# Nanobody substitutions against the chaperone NapD

The target is the chaperone NapD from Rhodocyclales.

Target sequence: MNTTASEAISISSLIVGAQPAKAAAVRASLGTLAGVEVHAVTEDGRMIVTVEAASDDATVQAFETIRRLPGVLSAAMVYHRYESDPDGEV

Starting nanobody, numbered sequentially along the chain: QVQLVESGGGLVQAGGSLRLSCAASGSRIEYYPIGWYRQAPGKQRELVAAIFHGGLTFYADSVKGRFTLSRDNAKNTVYLQMNSLKPEDTAVYYCNVIGSSSYWGQGTQVTVSS

Here is the predicted structure of the unmutated complex.
Amino acid sequence: MNTTASEAISISSLIVGAQPAKAAAVRASLGTLAGVEVHAVTEDGRMIVTVEAASDDATVQAFETIRRLPGVLSAAMVYHRYESDPDGEV
Amino acid sequence: QVQLVESGGGLVQAGGSLRLSCAASGSRIEYYPIGWYRQAPGKQRELVAAIFHGGLTFYADSVKGRFTLSRDNAKNTVYLQMNSLKPEDTAVYYCNVIGSSSYWGQGTQVTVSS
Repeated sequence: MNTTASEAISISSLIVGAQPAKAAAVRASLGTLAGVEVHAVTEDGRMIVTVEAASDDATVQAFETIRRLPGVLSAAMVYHRYESDPDGEV
Repeated sequence: QVQLVESGGGLVQAGGSLRLSCAASGSRIEYYPIGWYRQAPGKQRELVAAIFHGGLTFYADSVKGRFTLSRDNAKNTVYLQMNSLKPEDTAVYYCNVIGSSSYWGQGTQVTVSS
């Protein structure tokens, strides 16, 4: 239907902790996920990651995928915002 | 919609200090995960520091121990205190909401002379 007039975006920020020895592989895996961006990686394996998705359900699926990646020790959502189309706020 | 304006850049000798400001309008700055990014000539923009809900902070390894974030909610502003500056810190510095790709401001130039 008309996706441009009522597009909604879910934006989340995560702190992902990975085994330091696996951090490069985790980053590579994150880079294959649609809407997922790695903003920083520390040598002790912490990562700042964002997830942009079309819905909260898609966000939950991405979050669960990230938590299950080999080498991921933890993932914590530290920010979440769901923005609807401003013209469709009713 | 929150708007963010960077300021406080300048020319400083190595070992010196600068404080950058990220002033918000249109909304409360503490509602958003604010990141400071930098981009040196010919390089990709990189996140160097972030402040989240409740004051949780993150620092990239390259700046940890030298850069300090703070947030002044009364002034609706996030500050980046940069100490022990090195020539490698030379870049345009931007603040933005982490995860936003909508637009980047003009940034503020930081130049560290050796």

All structures and outcomes here are computed predictions, and none has been measured experimentally.

## Leu56→Ile

The Leu56→Ile mutant is predicted to bind about as avidly as its parent, the best design so far. This CDR2 side chain trades target Ile15 for target Val78, and binder Phe52 picks up target Ser13. One hydrophobic contact seems to offset another, and the starting design remains the parent.

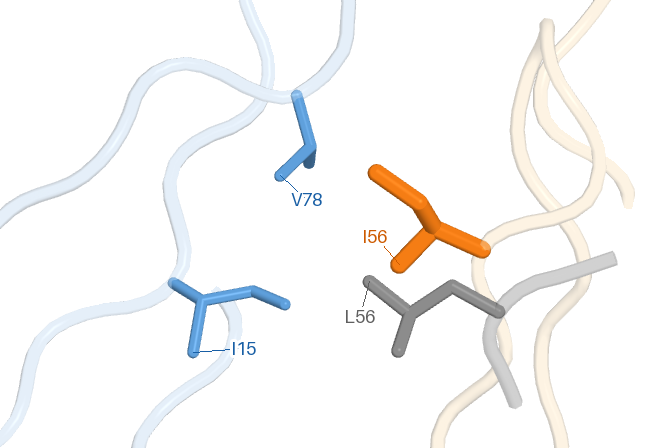
Leu56→Ile near target Ile15 and Val78, with the old side chain gray, the new one orange and target residues blue. Only one of the repeated predictions is pictured each time, with dashes for its possible hydrogen bonds; only those that persist from model to model count as bonds in the text.

## Pro33→Ala, Gly99→Gln, Ser100→His

The predicted effect of Pro33→Ala, Gly99→Gln and Ser100→His is improved binding. In CDR1, Ala33 lies against target Tyr79, as proline did. In CDR3, Gly99 only grazed the target and Ser100 had no stable contact. Now Gln99 packs against target Ile11, while His100 hydrogen-bonds to target Glu37 and, through its backbone, to target Glu52.

Target Tyr79 also gains a hydrogen bond from the backbone of binder Tyr31 and packing from binder His53. The longer CDR3 side chains plausibly help, though this mutant cannot apportion credit. It becomes the parent.

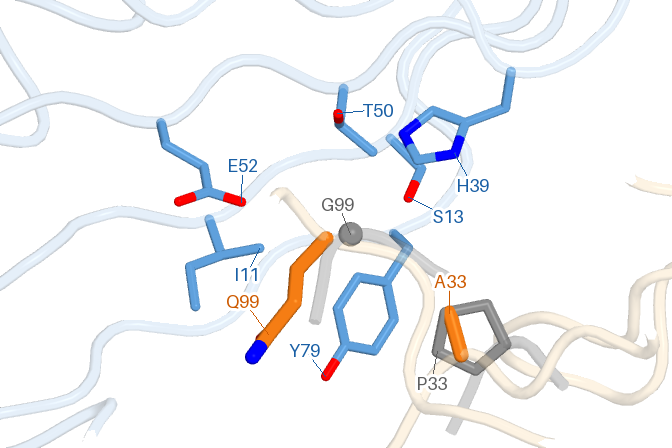
Gly99→Gln and Pro33→Ala with target Ile11, His39, Thr50, Glu52 and Tyr79.

## Tyr31→Asn, Gln99→Gly, His100→Ser

With Tyr31→Asn, Gln99→Gly and His100→Ser, modelled binding is far weaker than the parent's. Position 31 loses its backbone hydrogen bond to target Tyr79, Gly99 only brushes target Ile11, and Ser100 keeps none of histidine's bonds. Binder Ile98 also leaves target His39. CDR3 appears to disengage, and the parent stays.

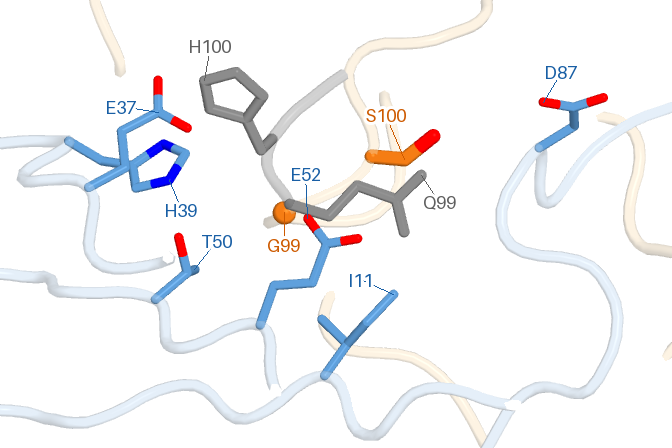
Gln99→Gly and His100→Ser with target Ile11, Glu37, His39, Thr50 and Glu52.

## Ala33→His, His53→Lys, Phe58→Tyr

Once Ala33→His, His53→Lys and Phe58→Tyr are made, the binder is expected to grip far more loosely, and it has no reliable docked position. In the parent, Ala33 and CDR2's His53 meet target Tyr79, while CDR2's Phe58 covers target Ala40, Thr42 and Ile48. Added bulk or polarity at any of these sites could be responsible. The parent is kept.

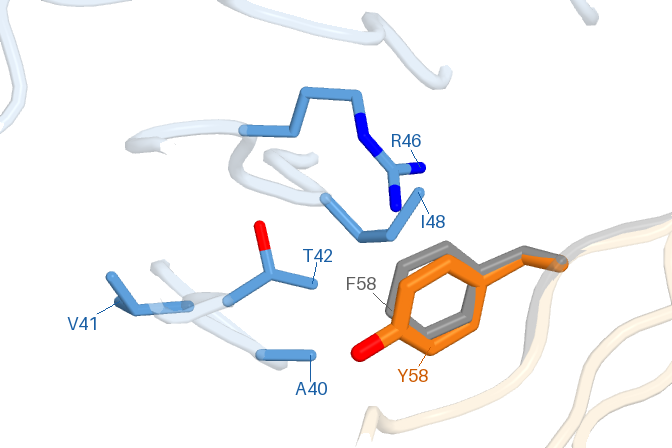
Phe58→Tyr, superposed on the parent's pose, with target Ala40, Thr42, Arg46 and Ile48.

## Phe58→Tyr

Phe58→Tyr alone is computed to be strongly unfavorable for binding. The ring still covers target Ala40, Thr42 and Ile48, but binder Asp61 loses its packing with target Thr42, and binder Gln99 with target Ile11. The hydroxyl may fit this largely nonpolar patch poorly and shift the binder. Phe58 stays.

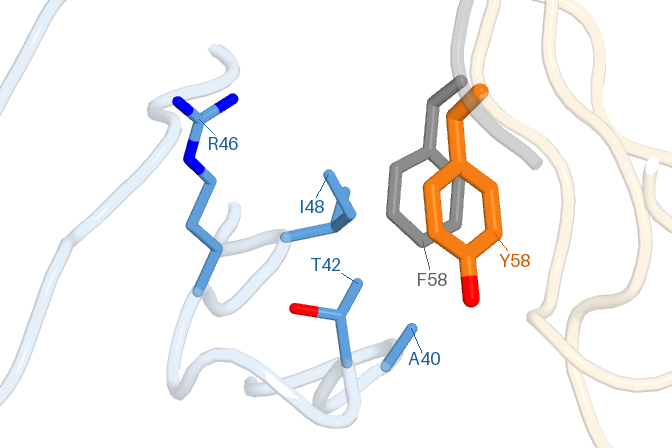
Phe58→Tyr with target Ala40, Thr42, Arg46 and Ile48.

## Tyr31→Trp, Ala33→Ser, Phe52→Leu

The Tyr31→Trp, Ala33→Ser, Phe52→Leu mutant is predicted to bind far less avidly, and its placement is uncertain. The parent's Tyr31 and Ala33 engage target Tyr79, and Phe52 in CDR2 spans target Ser13, Ile48 and Val78. Leucine may not fill the space of that flat ring, but the CDR1 changes could also contribute. None is kept.

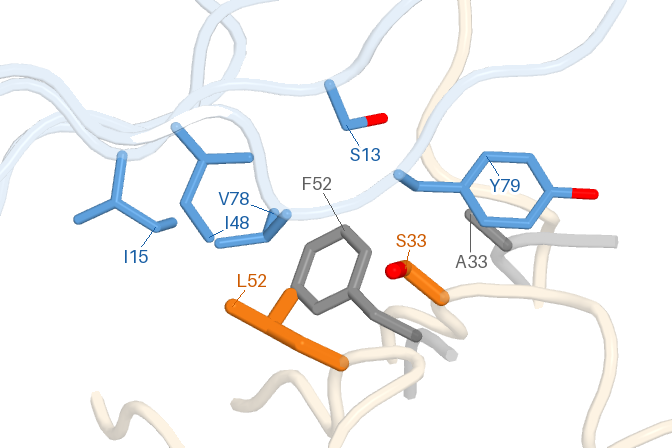
Phe52→Leu and Ala33→Ser with target Ser13, Ile15, Ile48, Val78 and Tyr79.

## Tyr32→His, Phe52→Leu, Phe58→Val

The predicted effect of Tyr32→His, Phe52→Leu and Phe58→Val is a large reduction in binding, with no dependable model of the complex. The parent's Tyr32, in CDR1, lies against target Arg81 and hydrogen-bonds to it, and both phenylalanines meet target Ile48. Shrinking all three probably sacrifices close packing. The parent stands.

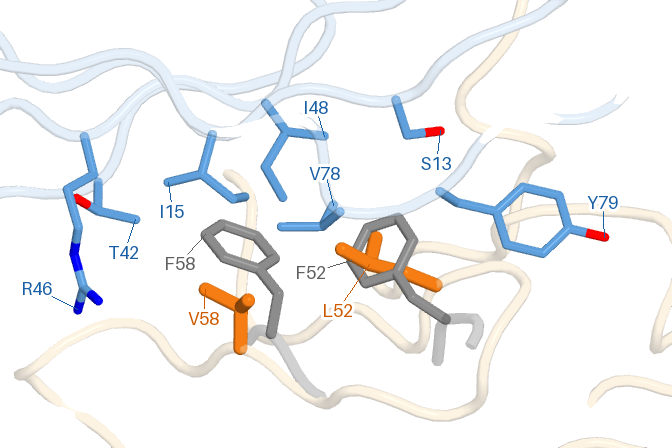
Phe52→Leu and Phe58→Val with target Ser13, Thr42, Ile48, Val78 and Tyr79.

## Leu56→Asp

The Leu56→Asp mutant binds far less strongly in the prediction and cannot be placed with confidence. In this parent, Leu56 rests on target Val78. A carboxylate there would likely give up water without gaining a polar partner. Aspartate is dropped.

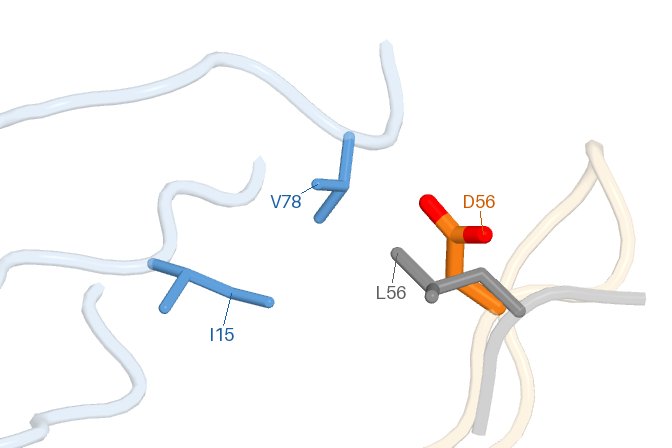
Leu56→Asp with target Ile15 and Val78.

## His100→Ser

Once His100→Ser is made, the expected grip is much looser. Serine keeps the backbone hydrogen bond to target Glu52 and also bonds to it through its side chain, but the link to target Glu37 is gone, and binder Gln99 leaves target Ile11. Histidine's reach toward Glu37 may help seat the whole loop. His100 stays.

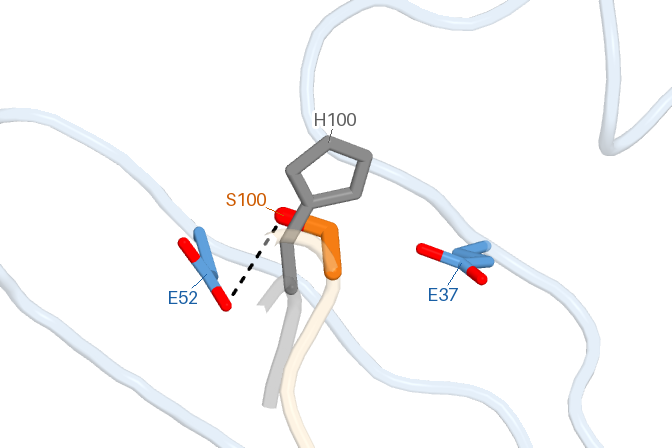
His100→Ser with target Glu37 and Glu52.

## Gln99→Gly

Gln99→Gly is computed to be very unfavorable for binding, leaving the docking uncertain. Glycine has no side chain to lay against target Ile11 and may make CDR3 more flexible. Each CDR3 reversion is thus costly on its own, and the parent is unchanged.

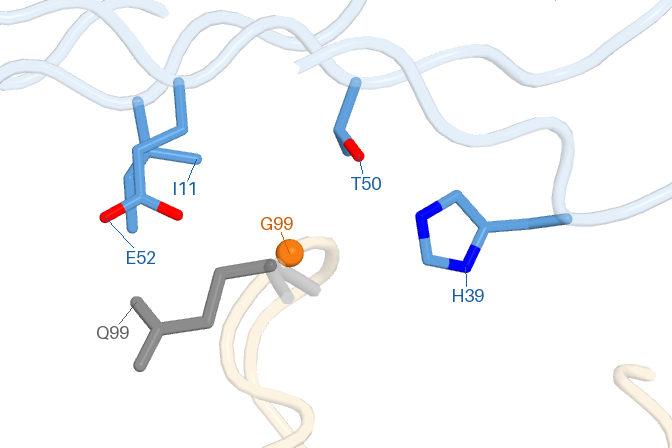
Gln99→Gly with target Ile11, His39, Thr50 and Glu52.

## Leu56→Ile with Ala33, Gln99 and His100 in place

The Leu56→Ile mutant is now predicted to bind more avidly than the parent. Isoleucine meets target Val78 just as leucine did. Binder Phe52 extends its packing to target Tyr79, while binder Tyr32 loses its hydrogen bond to target Arg81.

These contacts do not clearly explain the gain, but a substitution that was neutral earlier can evidently help in another background. This mutant becomes the parent.

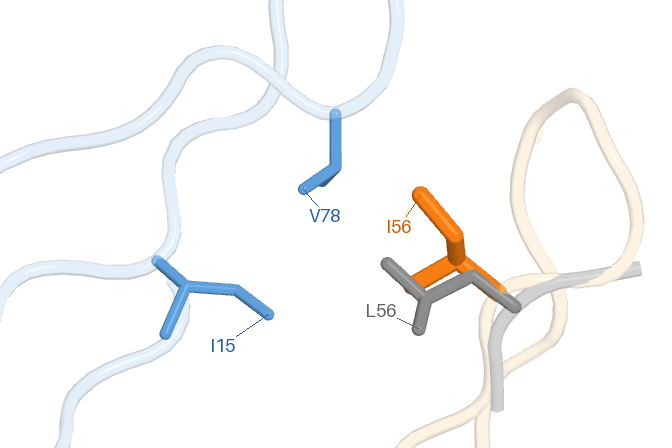
Leu56→Ile with target Ile15 and Val78.

## Phe52→Tyr

The predicted effect of Phe52→Tyr is a steep reduction in binding, and no trustworthy pose emerges. Phe52 sits among target Ser13, Ile48, Val78 and Tyr79. This mostly hydrophobic site may have neither room nor a suitable partner for a hydroxyl. Phenylalanine is retained.

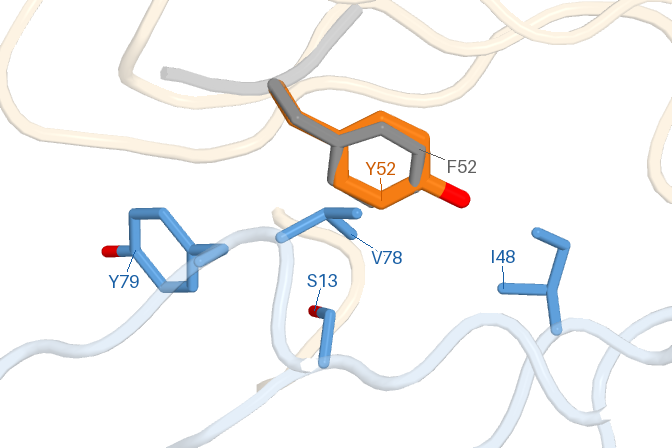
Phe52→Tyr, superposed on the parent's pose, with target Ser13, Ile48, Val78 and Tyr79.

## Phe52→Tyr, Ile56→Glu, Phe58→Tyr

With Phe52→Tyr, Ile56→Glu and Phe58→Tyr, modelled binding is far weaker and the binder's position is unresolved. All three add polarity where CDR2 covers target Ile48 and Val78. Each tyrosine was already costly alone, so glutamate's share is unknown. The parent stays.

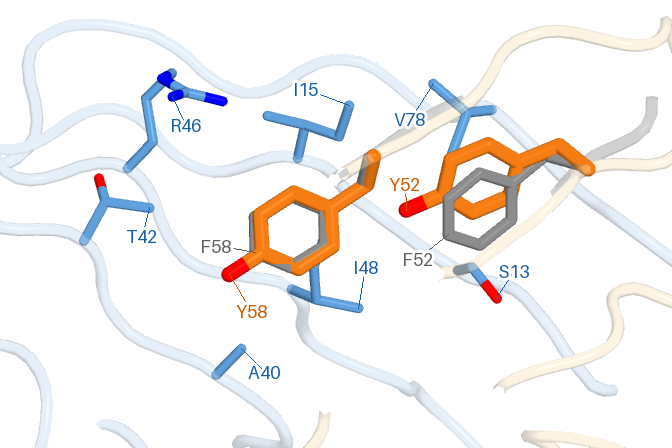
Phe52→Tyr and Phe58→Tyr, superposed on the parent's pose, with target Ser13, Ala40, Thr42, Ile48 and Val78.

## Phe52→Val

Once Phe52→Val is made, the binder is expected to hold on far more loosely, without a reliable pose. Valine is nonpolar but probably too short to span target Ser13, Ile48, Val78 and Tyr79. Together with the tyrosine result, this suggests that both size and nonpolar character matter. Phe52 stays.

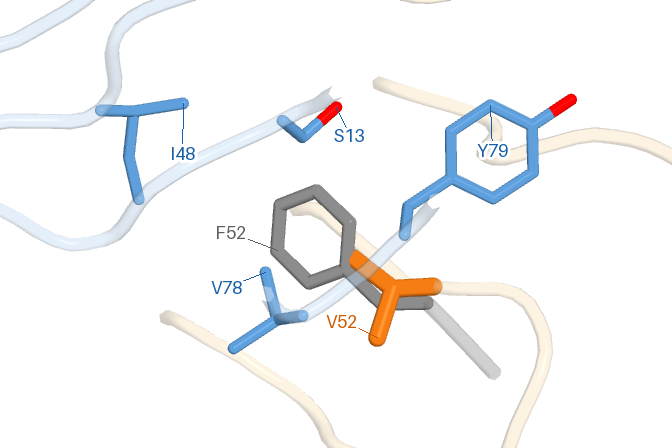
Phe52→Val, superposed on the parent's pose, with target Ser13, Ile48, Val78 and Tyr79.

## Ala33→Met, Phe58→Gly, Ile98→Asp

Ala33→Met, Phe58→Gly and Ile98→Asp together are computed to be highly unfavorable for binding, and the docking is unreliable. Methionine adds bulk beside target Tyr79, glycine removes the ring from target Ala40, Thr42 and Ile48, and aspartate puts charge where CDR3 packed against target His39. Any could be to blame, and none is kept.

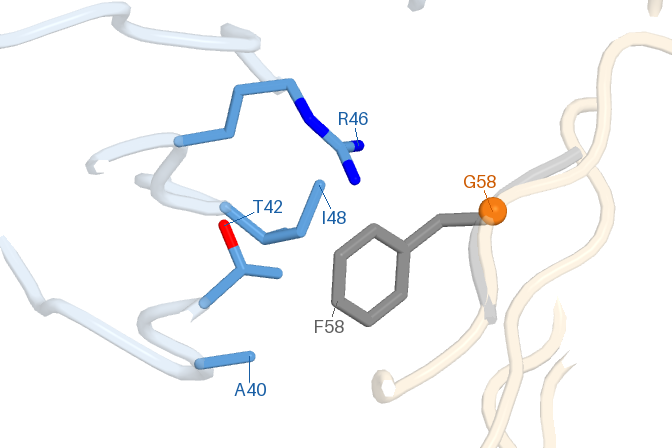
Phe58→Gly, superposed on the parent's pose, with target Ala40, Thr42, Arg46 and Ile48.

## Tyr31→Asn, Gly55→Asp, Ile98→Leu

The Tyr31→Asn, Gly55→Asp, Ile98→Leu mutant is predicted to bind more avidly than the parent. Leu98 keeps the contact with target His39 and also reaches target Thr50. Asn31 preserves the backbone hydrogen bond to target Tyr79, which therefore needs no ring at position 31. Asp55 in CDR2, like glycine, has no lasting target contact.

Binder His53 gains a main-chain hydrogen bond with the backbone of target Val78. Leucine's shape may fit better, but no substitution is isolated. All three pass into the new parent.

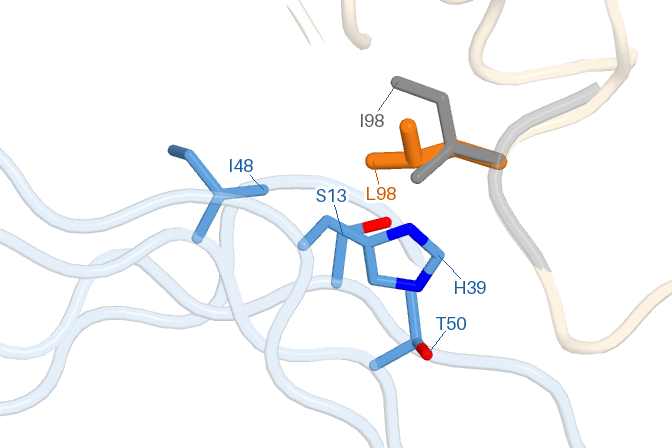
Ile98→Leu with target Ser13, His39, Ile48 and Thr50.

## Tyr32→Gln, Ala33→Leu, Phe58→Val

The predicted effect of Tyr32→Gln, Ala33→Leu and Phe58→Val is a large loss of binding, with no well-supported pose. The mutant removes the rings that met target Arg81 and Ile48 and enlarges the side chain facing target Tyr79. Lost packing and crowding are both plausible causes. The parent is kept.

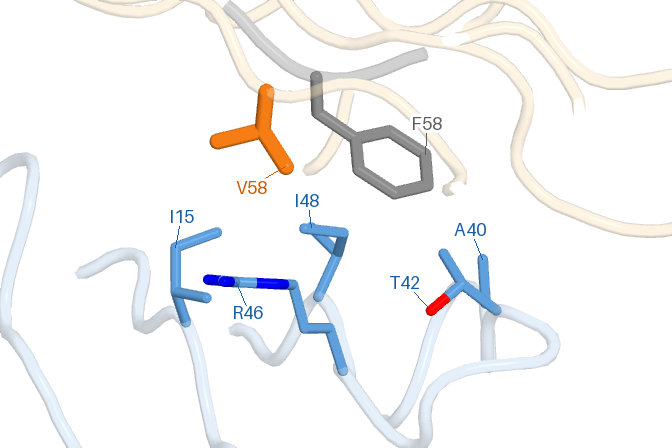
Phe58→Val with target Ala40, Thr42, Arg46 and Ile48.

## Tyr32→Val, Leu98→Pro, Gln99→Lys

With Tyr32→Val, Leu98→Pro and Gln99→Lys, modelled binding is far weaker and the arrangement of the complex is uncertain. Valine offers target Arg81 less surface, proline may distort CDR3 at target His39 and Thr50, and lysine brings charge toward target Ile11. These effects cannot be separated, and the parent stays.

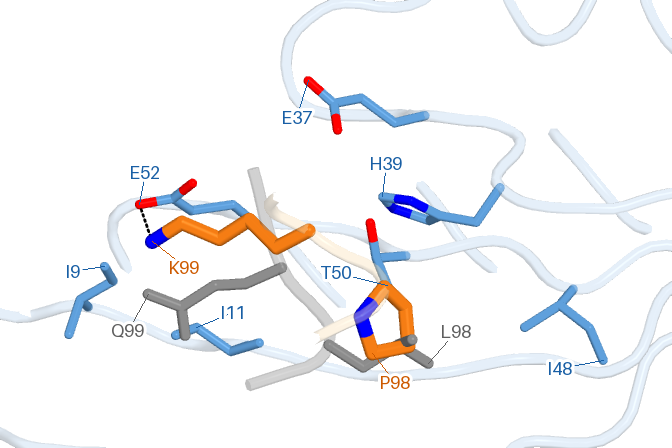
Gln99→Lys and Leu98→Pro with target Ile11, Glu37, His39, Thr50 and Glu52.

## The final design and what NapD favors

The best design carries Tyr31→Asn, Pro33→Ala, Gly55→Asp, Leu56→Ile, Ile98→Leu, Gly99→Gln and Ser100→His. It is predicted to bind far better than the starting nanobody, with a confidently modelled interface.

Final sequence: QVQLVESGGGLVQAGGSLRLSCAASGSRIENYAIGWYRQAPGKQRELVAAIFHGDITFYADSVKGRFTLSRDNAKNTVYLQMNSLKPEDTAVYYCNVLQHSSYWGQGTQVTVSS

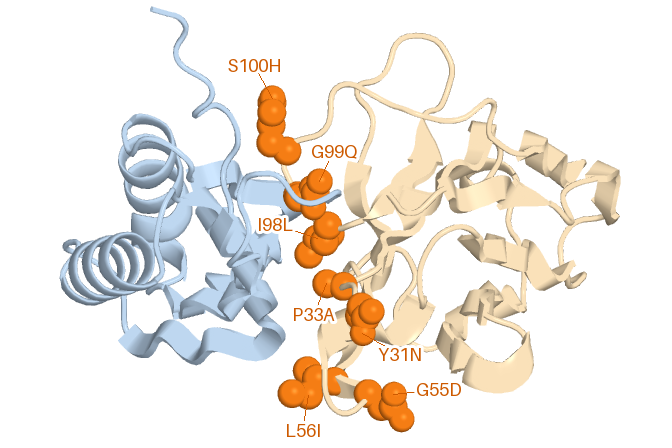
The final complex, with the target pale blue, the binder pale orange and side chains that differ from the start as orange spheres.

The predictions favor a nonpolar CDR2 surface over the target's strands: Phe52 and Phe58 meeting target Ile48, and Ile56 on target Val78. In CDR3 they favor Gln99 against target Ile11 and His100 reaching target Glu37. Leu98 over target His39 and Thr50, a small residue at 33 beside target Tyr79, and Tyr32 against target Arg81 also appear suitable, but were varied only in combinations. Binder Asn31 and His53 add hydrogen bonds around target Val78 to His80.

The framework was never varied. Its Tyr37 hydrogen-bonds to target His39, Leu47 covers target His39, Ala40 and Ile48, and Asp61 meets target Thr42 and Glu43. Whether the like charges of Asp61 near target Glu43 and Lys64 near target Arg46 carry a cost is untested.

The predictions most clearly disfavor a hydroxyl on either CDR2 phenylalanine, a much smaller side chain at 52, a negative charge at 56, and a return to glycine at 99 or serine at 100.